# Fitting a minibinder to an S24 family peptidase

A site made of β-strands and loops poses a mixed chemical problem. Backbone groups need hydrogen-bond partners, exposed aromatic rings need cover, and scattered charges need compatible neighbours. Here the site belongs to an S24 family peptidase from Aeromonas, and the binder has 80 residues. All structures and binding outcomes below come from computation, not measurement.

Target sequence: MTYQSDEFTTIPAYQVEASAGHGSQITDEAMAEQMAFRTDWLRREGFDPAKMAVIRAKGDSMEPTINDGDVILVRLKNGEAPRDGLYVLRLDGGLFVKRLQFDLGGVRIISDNPLYKSRDLSKAELAELDLVGRVVWAGKKF

Starting binder: QPALMFRTPEELIAFFARRAEAGKLSARDLAQLLYIARENLPPGNPLRQSVERMALERHRQDPDGDPPFFDKDGEFIPPQ

In silico complex, binder last:
């Protein structure tokens, strides 16, 4: 269920685990909420709503960059090679937000909260990584 | 940029119905809203009926509009 009007466009919102040992399952995404953004703002930013998703962050692994309850706008993967930035990954059926740093040997997967350890992947492991999309905007909940 | 979260179809439809009442929806936007209301709310639902009434009123004022809301027999024409 999405709605696009001249003034507002809605984008489906999903819940994702940011940490805590369990990723969200597909069933945790069964009821997609809708978030409305101004249509002219999406256009000015170059955000095509058909290629976006909204993710509600859960957990603390990306603190202070992304806090529990924050809303993030994600550009879904489109076949382009990924570059340094924040991404949503699918791991063991769950969705996680991580920072990726790429080099010639592979990629480092980083939780911005220093209480969580980073992980290095080789090029071979990178090829099997399920990248859902790139984070392009975040809204803070206060 | 403020953003609004709708947890249910009814919340989404209620918000855009208020925009329609304020004259903020084009005929195309209202036709799409009516389609969503018909897909997600039962015929007796007051919110759906409100959207239906607004669409009927606009159709009466411009029966040959583009897009049309209803055919010559009064049946709803889903927008493309």
């Amino acid at each position: 269920m999405t709605y696009q009007s001249d003034e507002f466009t809605t984008i489906p919102a999903y819940q994702v685990e940011a940490s805590a040992g369990h990723g969200s399952q597909i069933t945790d995404e069964a009821m997609a909420e809708q978030m409305a953004f101004r249509t002219d703002w999406l256009r000015r930013e170059g955000f095509d709503p058909a290629k976006m998703a909204v993710i509600r962050a859960k957990g603390d692994s990306m603190e202070p960059t992304i806090n529990d309850g924050d809303v993030i706008l994600v550009r879904l993967k489109n076949g382009e090679a990924p570059r340094d930035g924040l991404y949503v990954l699918r791991l063991d059926g769950g969705l996680f937000v991580k920072r990726l740093q790429f080099d010639l040997g592979g990629v480092r997967i980083i939780s911005d909260n220093p209480l969580y350890k980073s992980r290095d992947l080789s090029k071979a492991e990178l090829a099997e990584l399920d990248l859902v999309g790139r984070v392009v905007w975040a809204g803070k909940k206060f | 940029q403020p953003a609004l979260m709708f947890r249910t179809p009814e919340e989404l439809i209620a918000f855009f119905a208020r925009r329609a009442e304020a004259g903020k929806l084009s005929a195309r936007d209202l036709a799409q809203l009516l389609y969503i209301a018909r897909e997600n709310l039962p015929p007796g639902n007051p919110l759906r009926q409100s959207v239906e009434r607004m669409a009927l009123e606009r159709h009466r004022q411009d029966p040959d509009g583009d897009p049309p809301f209803f055919d010559k027999d009064g049946e709803f024409i889903p927008p493309q």

Initially, the binder's strand pairs with target Q34 and A36, while two helices meet the target's N-terminal segment. Each variant alters binder residues and is compared with the working design, the best so far.

## The strand and first helix

Introduced into the starting binder, R7L+L12Y is a large setback for predicted binding. Binder R7 forms a salt bridge with target E33, despite lying near target R56, and binder L12 rests against target T10 and Q34. Leucine cannot keep the bridge and tyrosine may crowd its neighbours, but the variant has no reliable placement to inspect.

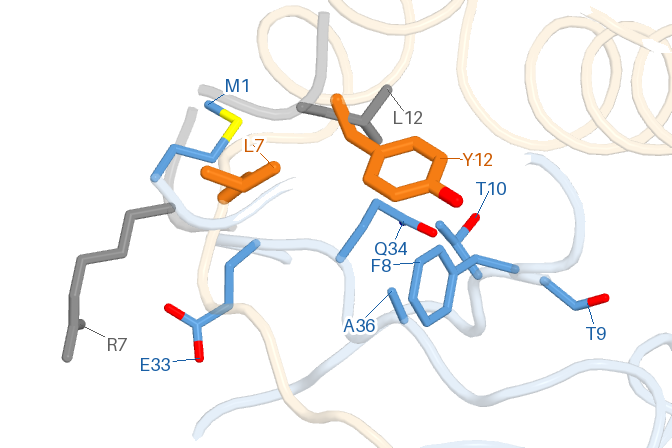
R7L+L12Y near target T10, E33 and Q34, with old side chains gray, new ones orange and target residues blue. In every panel, a dashed line is a polar contact in that particular model; the description keeps to bonds found in a majority of the models.

Here's the takeaway for L4I+N40Q: predicted binding improves. Binder I4 keeps the backbone hydrogen bond to target A36 and adds contact with target F8, while position 40 only grazes target M1 either way. Binder Q1 loses contact with target R38. Isoleucine is β-branched, which suits strands, and is the likelier contributor. Both changes enter the working design.

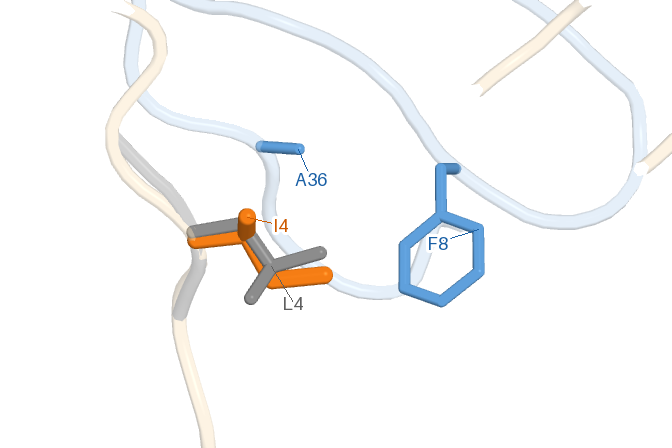
L4I beside target F8 and A36.

The I4H+F16T variant is predicted to bind far worse. Histidine puts a polar ring beside target F8, and threonine removes the binder ring that lies against target Y3, F8 and T10. Lost hydrophobic contact is a plausible cause, though the complex is too uncertain to confirm it.

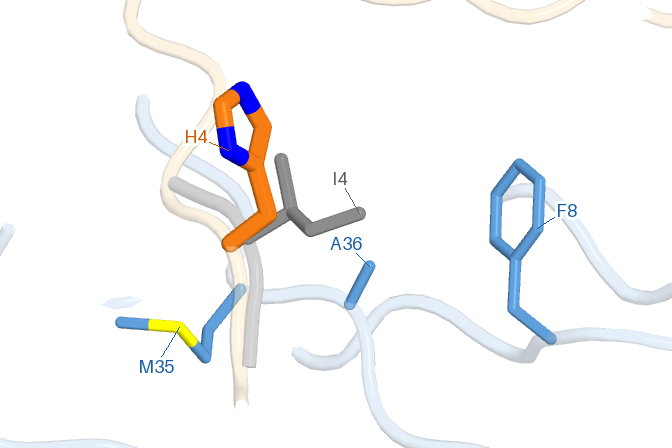
I4H with target F8, M35 and A36.

I4T+F16Y is a severe setback in the model, leaving no dependable binding arrangement. Threonine keeps the branching at binder position 4, and tyrosine keeps the ring at 16. Each, however, brings a hydroxyl toward target F8, where it may lack a hydrogen-bond partner.

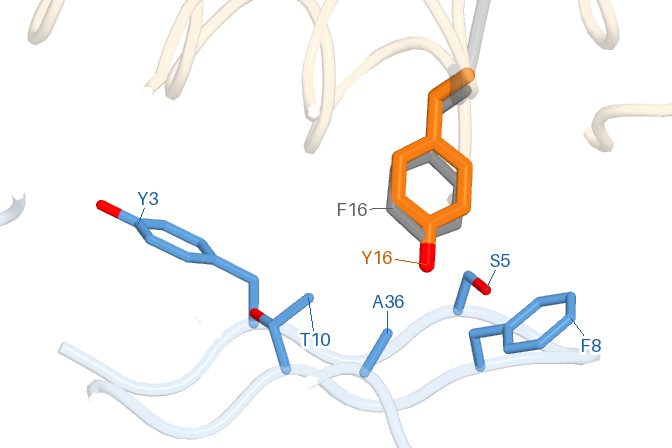
F16Y among target Y3, F8 and T10.

## The helices and flanking loops

With L25P+D29A+L33F, predicted binding deteriorates sharply. In the working design, binder L25 skims target Y3 and S5, binder D29 hydrogen-bonds to target Y3 and D6, and binder L33 leans on that same tyrosine. Proline could distort the loop, or phenylalanine could crowd the ring, but without a trustworthy complex the effects cannot be separated.

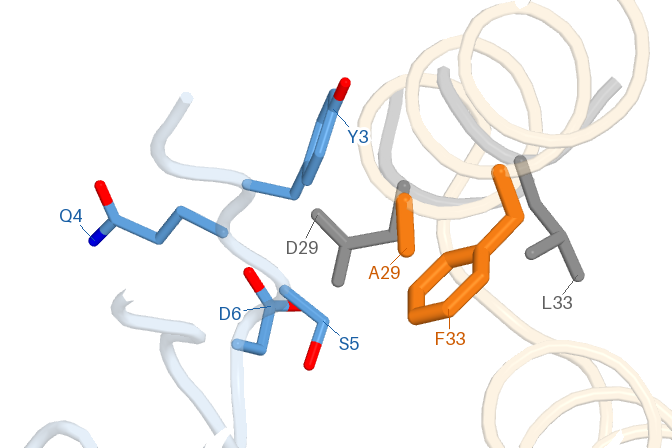
D29A and L33F beside target Y3, S5 and D6.

The P2G+P9E variant is expected to bind worse. Binder position 2 still just brushes target A36, and E9 gains contact with target M1, so the contacts do not explain the decline. Replacing two prolines may cost useful rigidity.

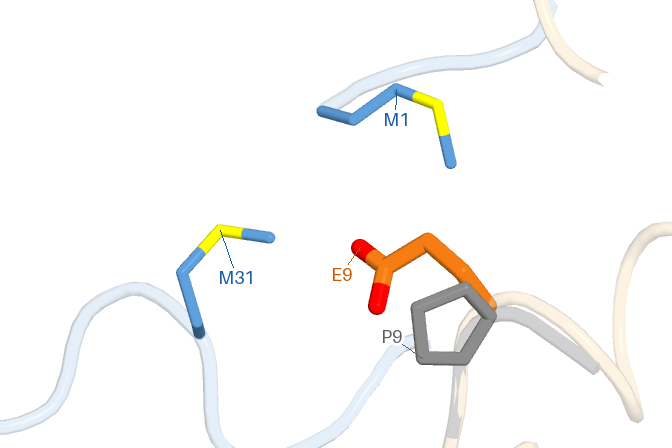
P9E near target M1 and M31.

M5V+F16Y+I36L is a major setback for computed binding, and the binder's position becomes uncertain. Valine shortens a side chain that reaches target A13, E33 and M35, while leucine reshapes one touching target M1 and Y3. Tyrosine at binder position 16 again accompanies a loss, though again not alone.

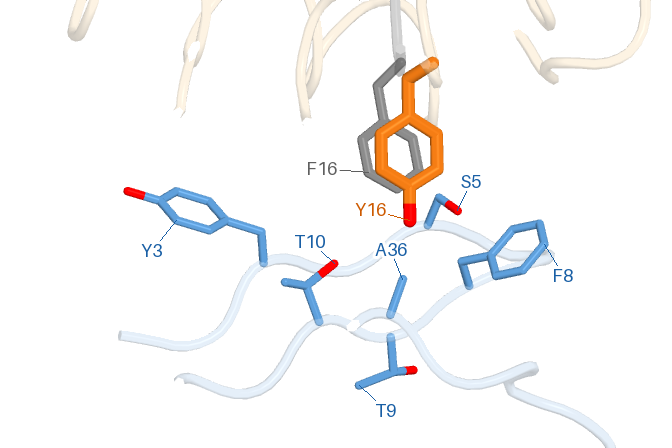
F16Y with target Y3, F8 and T10.

For L12F+R19Y+L25Q, predicted binding falls steeply. Tyrosine gives up binder R19's salt bridge to target E7, phenylalanine adds bulk beside target Q34, and glutamine makes a marginal loop contact polar. No credible complex emerges, but this is another loss with a ring at binder position 12, hinting at limited room.

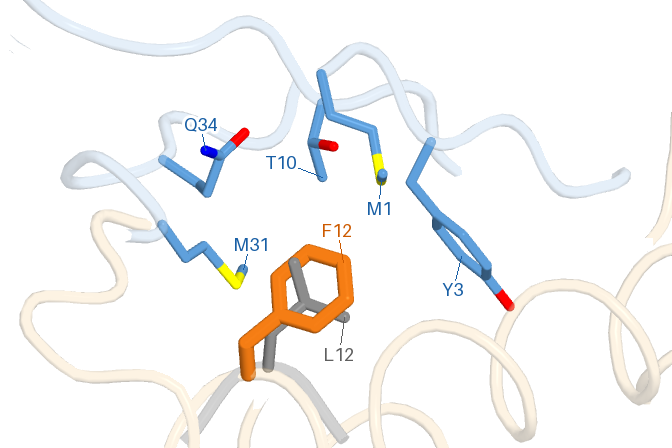
L12F near target Y3, T10 and Q34.

The D29A+Q32E+P67Y variant is predicted to bind better. Binder A29 keeps the backbone hydrogen bond to target Y3. It gives up contact with target S5 and the hydrogen bond to target D6, but also stops crowding D6 with a second negative charge, which may explain the gain. Binder E32 still touches target Y3, binder Y67 makes no lasting contact, and binder K24 now meets target E7.

All three changes are carried forward. D29A is evidently tolerated here, which casts suspicion on its earlier companions, L25P and L33F.

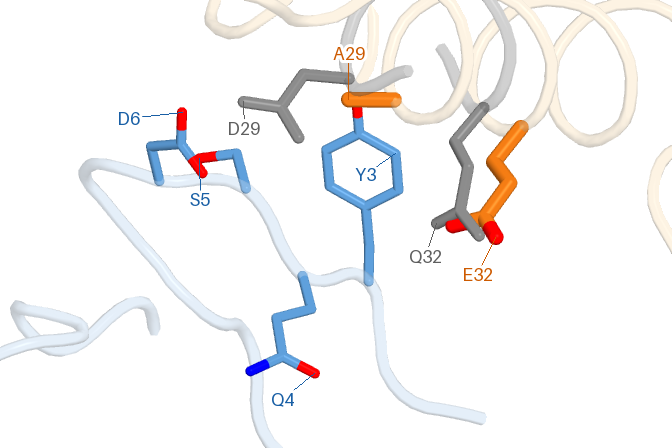
D29A and Q32E beside target Y3, S5 and D6.

Introduced into this new working design, Q1L+F16W is a large predicted setback, with no clear binding geometry. Leucine replaces the binder's contact residue for target W41, and tryptophan enlarges the ring among target Y3, F8 and T10. With smaller, more polar and larger replacements all appearing in losses, this spot seems to fit phenylalanine closely.

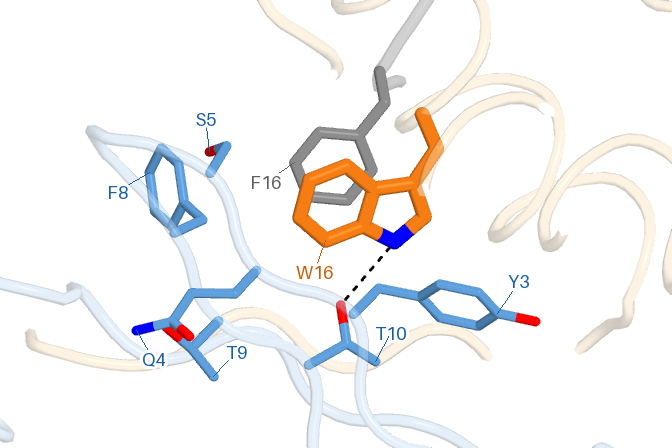
F16W among target Y3, F8 and T10.

## The binder's N-terminus and strand

Under Q1R+I4L, modelled binding deteriorates. Binder R1 still touches target W41 but brings positive charge near target R44, suggesting repulsion. The return to leucine may also matter, although either residue at binder position 4 shows only the backbone bond to target A36 in this comparison.

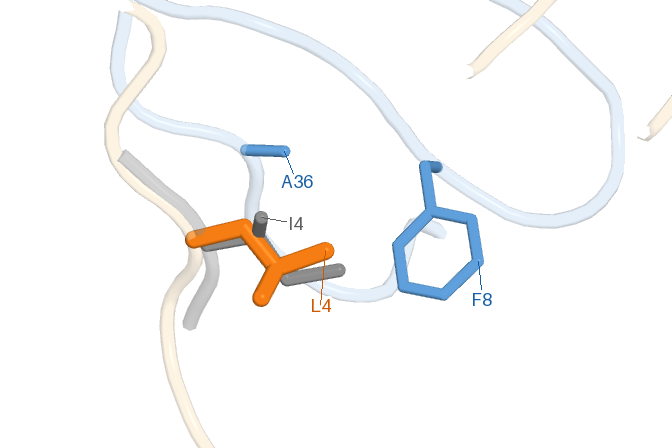
I4L beside target F8 and A36.

The P2L+I13A variant is predicted to bind worse. Binder L2 makes only glancing contacts, and position 13 has no consistent target partner before or after. Elsewhere, binder Y35, E39 and Q40 gain contact with target M1, while binder F6, F16 and K24 lose side-chain contact with target Q34, T10 and E7, respectively. Shrinking I13 may loosen the binder's own core and shift the interface.

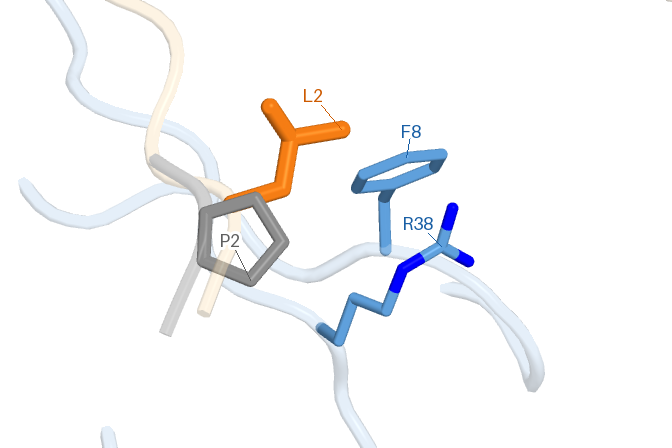
P2L near target F8 and R38.

I4V+A29L+Q40E is a heavy setback for predicted binding, and the model cannot place the binder convincingly. Valine trims the strand residue paired with target A36, leucine adds bulk where the binder's backbone bonds to target Y3, and glutamate puts charge at a faint contact with target M31. Any of these could be responsible.

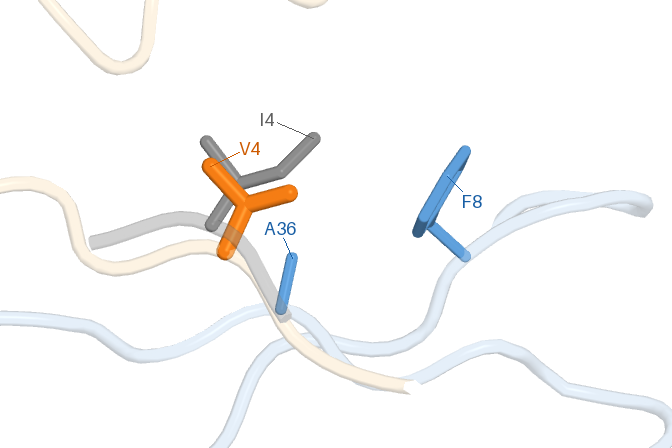
I4V with target F8 and A36.

The outcome for I4E+P9A+R19M is much weaker predicted binding. Glutamate brings charge close to target F8, alanine replaces a proline now touching target M31, and methionine cannot form the salt bridge to target E7. Both charge changes look costly, though no well-defined complex is available to check.

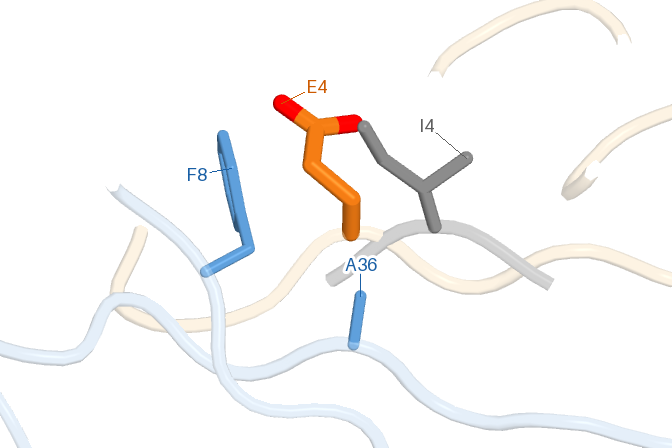
I4E beside target F8 and A36.

## Around the target's aromatic rings

The L12M+A14S variant is predicted to bind better. Binder M12 keeps contact with target Q34 and exchanges target M31 for Y3, while position 14 stays off the interface. A flexible, unbranched chain may fit where rigid rings seemingly do not. Binder R7 loses its salt bridge to target E33, so that bridge appears dispensable. Both changes join the working design.

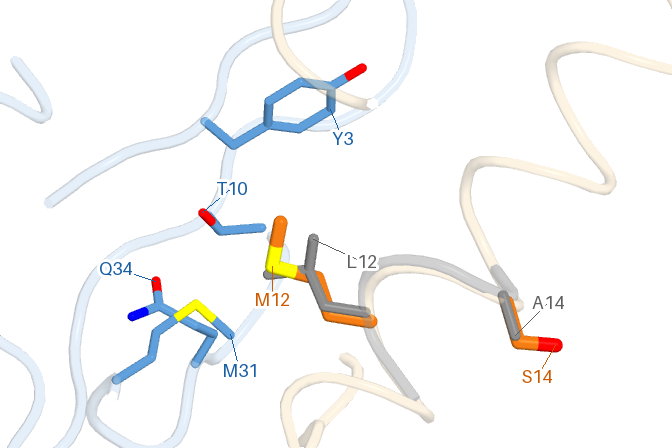
L12M and A14S with target Y3, M31 and Q34.

Q1E+F6L+L33M is a large setback for computed binding, with no settled interface. Binder F6 covers target T10, Q34 and A36 while pairing with the backbone of Q34, and leucine offers less surface for that job. The changes beside target W41 and Y3 may contribute too.

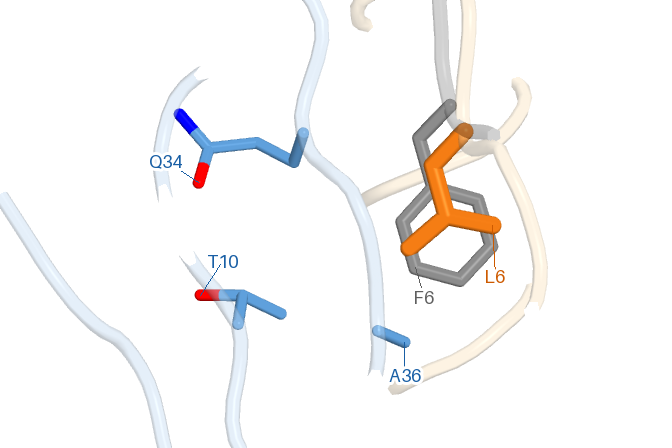
F6L near target T10, Q34 and A36.

With P2F+F15W, predicted binding deteriorates. Binder F2 reaches target W41 and W137, and binder W15 keeps the contact with target F8. Binder A29 and Q40 also gain contact with target S5 and M31, respectively. These gains do not explain the loss, and they show that more contact need not improve a prediction.

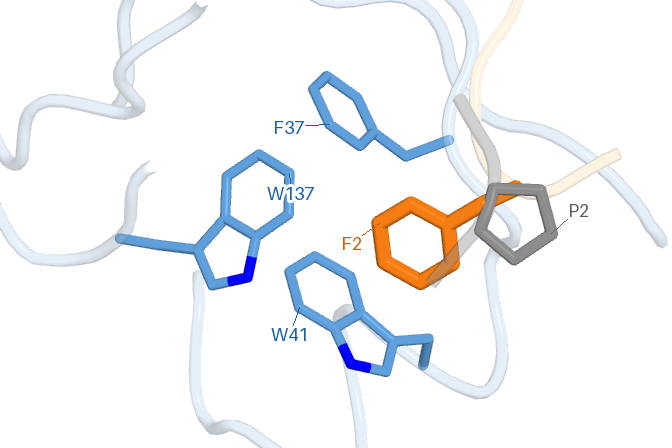
P2F beside target F37, W41 and W137.

The I4M+R7Q+K24Q variant is expected to bind far worse, and its placement is unreliable. Methionine removes the branched side chain against target F8. Glutamine at binder position 7 should ease repulsion from target R56, but at 24 it removes a positive charge beside target E7.

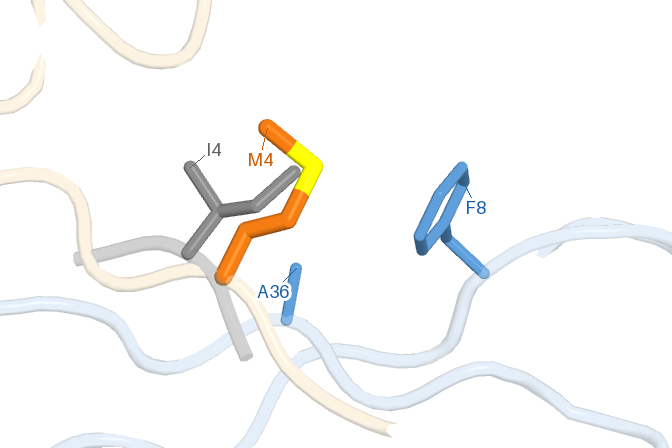
I4M with target F8 and A36.

## The assembled interface

The best design combines L4I+N40Q, D29A+Q32E+P67Y and L12M+A14S. It is predicted to bind far better than the starting binder, with a confidently modelled interface.

Final binder: QPAIMFRTPEEMISFFARRAEAGKLSARALAELLYIAREQLPPGNPLRQSVERMALERHRQDPDGDYPFFDKDGEFIPPQ

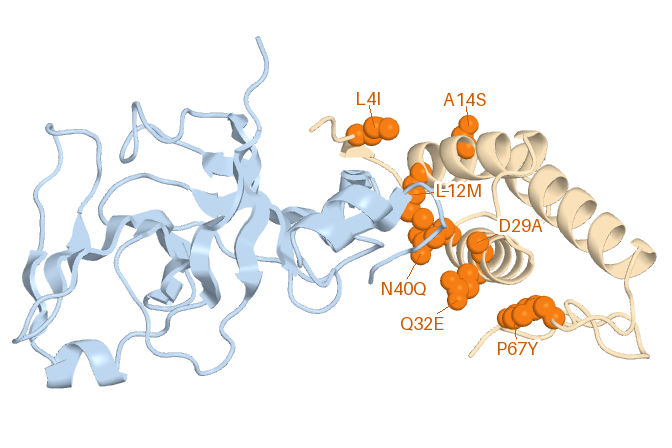
The final complex, with the target pale blue, the binder pale orange and side chains that differ from the start as orange spheres.

## What this target wants

Since changes always come in groups, preferences at single positions are inferences. The predictions favor a binder strand whose positions 4 and 6 pair with the backbone of target A36 and Q34. They favor isoleucine at 4, methionine at 5 against target A13 and M35, and phenylalanine at 6.

On the helices, they favor binder F15 and F16 against target F8, with flexible M12 and aliphatic L33 and I36 around target Y3. Binder position 29 does well as a small, neutral residue near target D6, and binder R19 and K24 supply positive charge beside target E7.

The predictions disfavor polar residues at binder position 4, rings at 12, replacing F16 or P2, and positive charge at position 1 near target R44.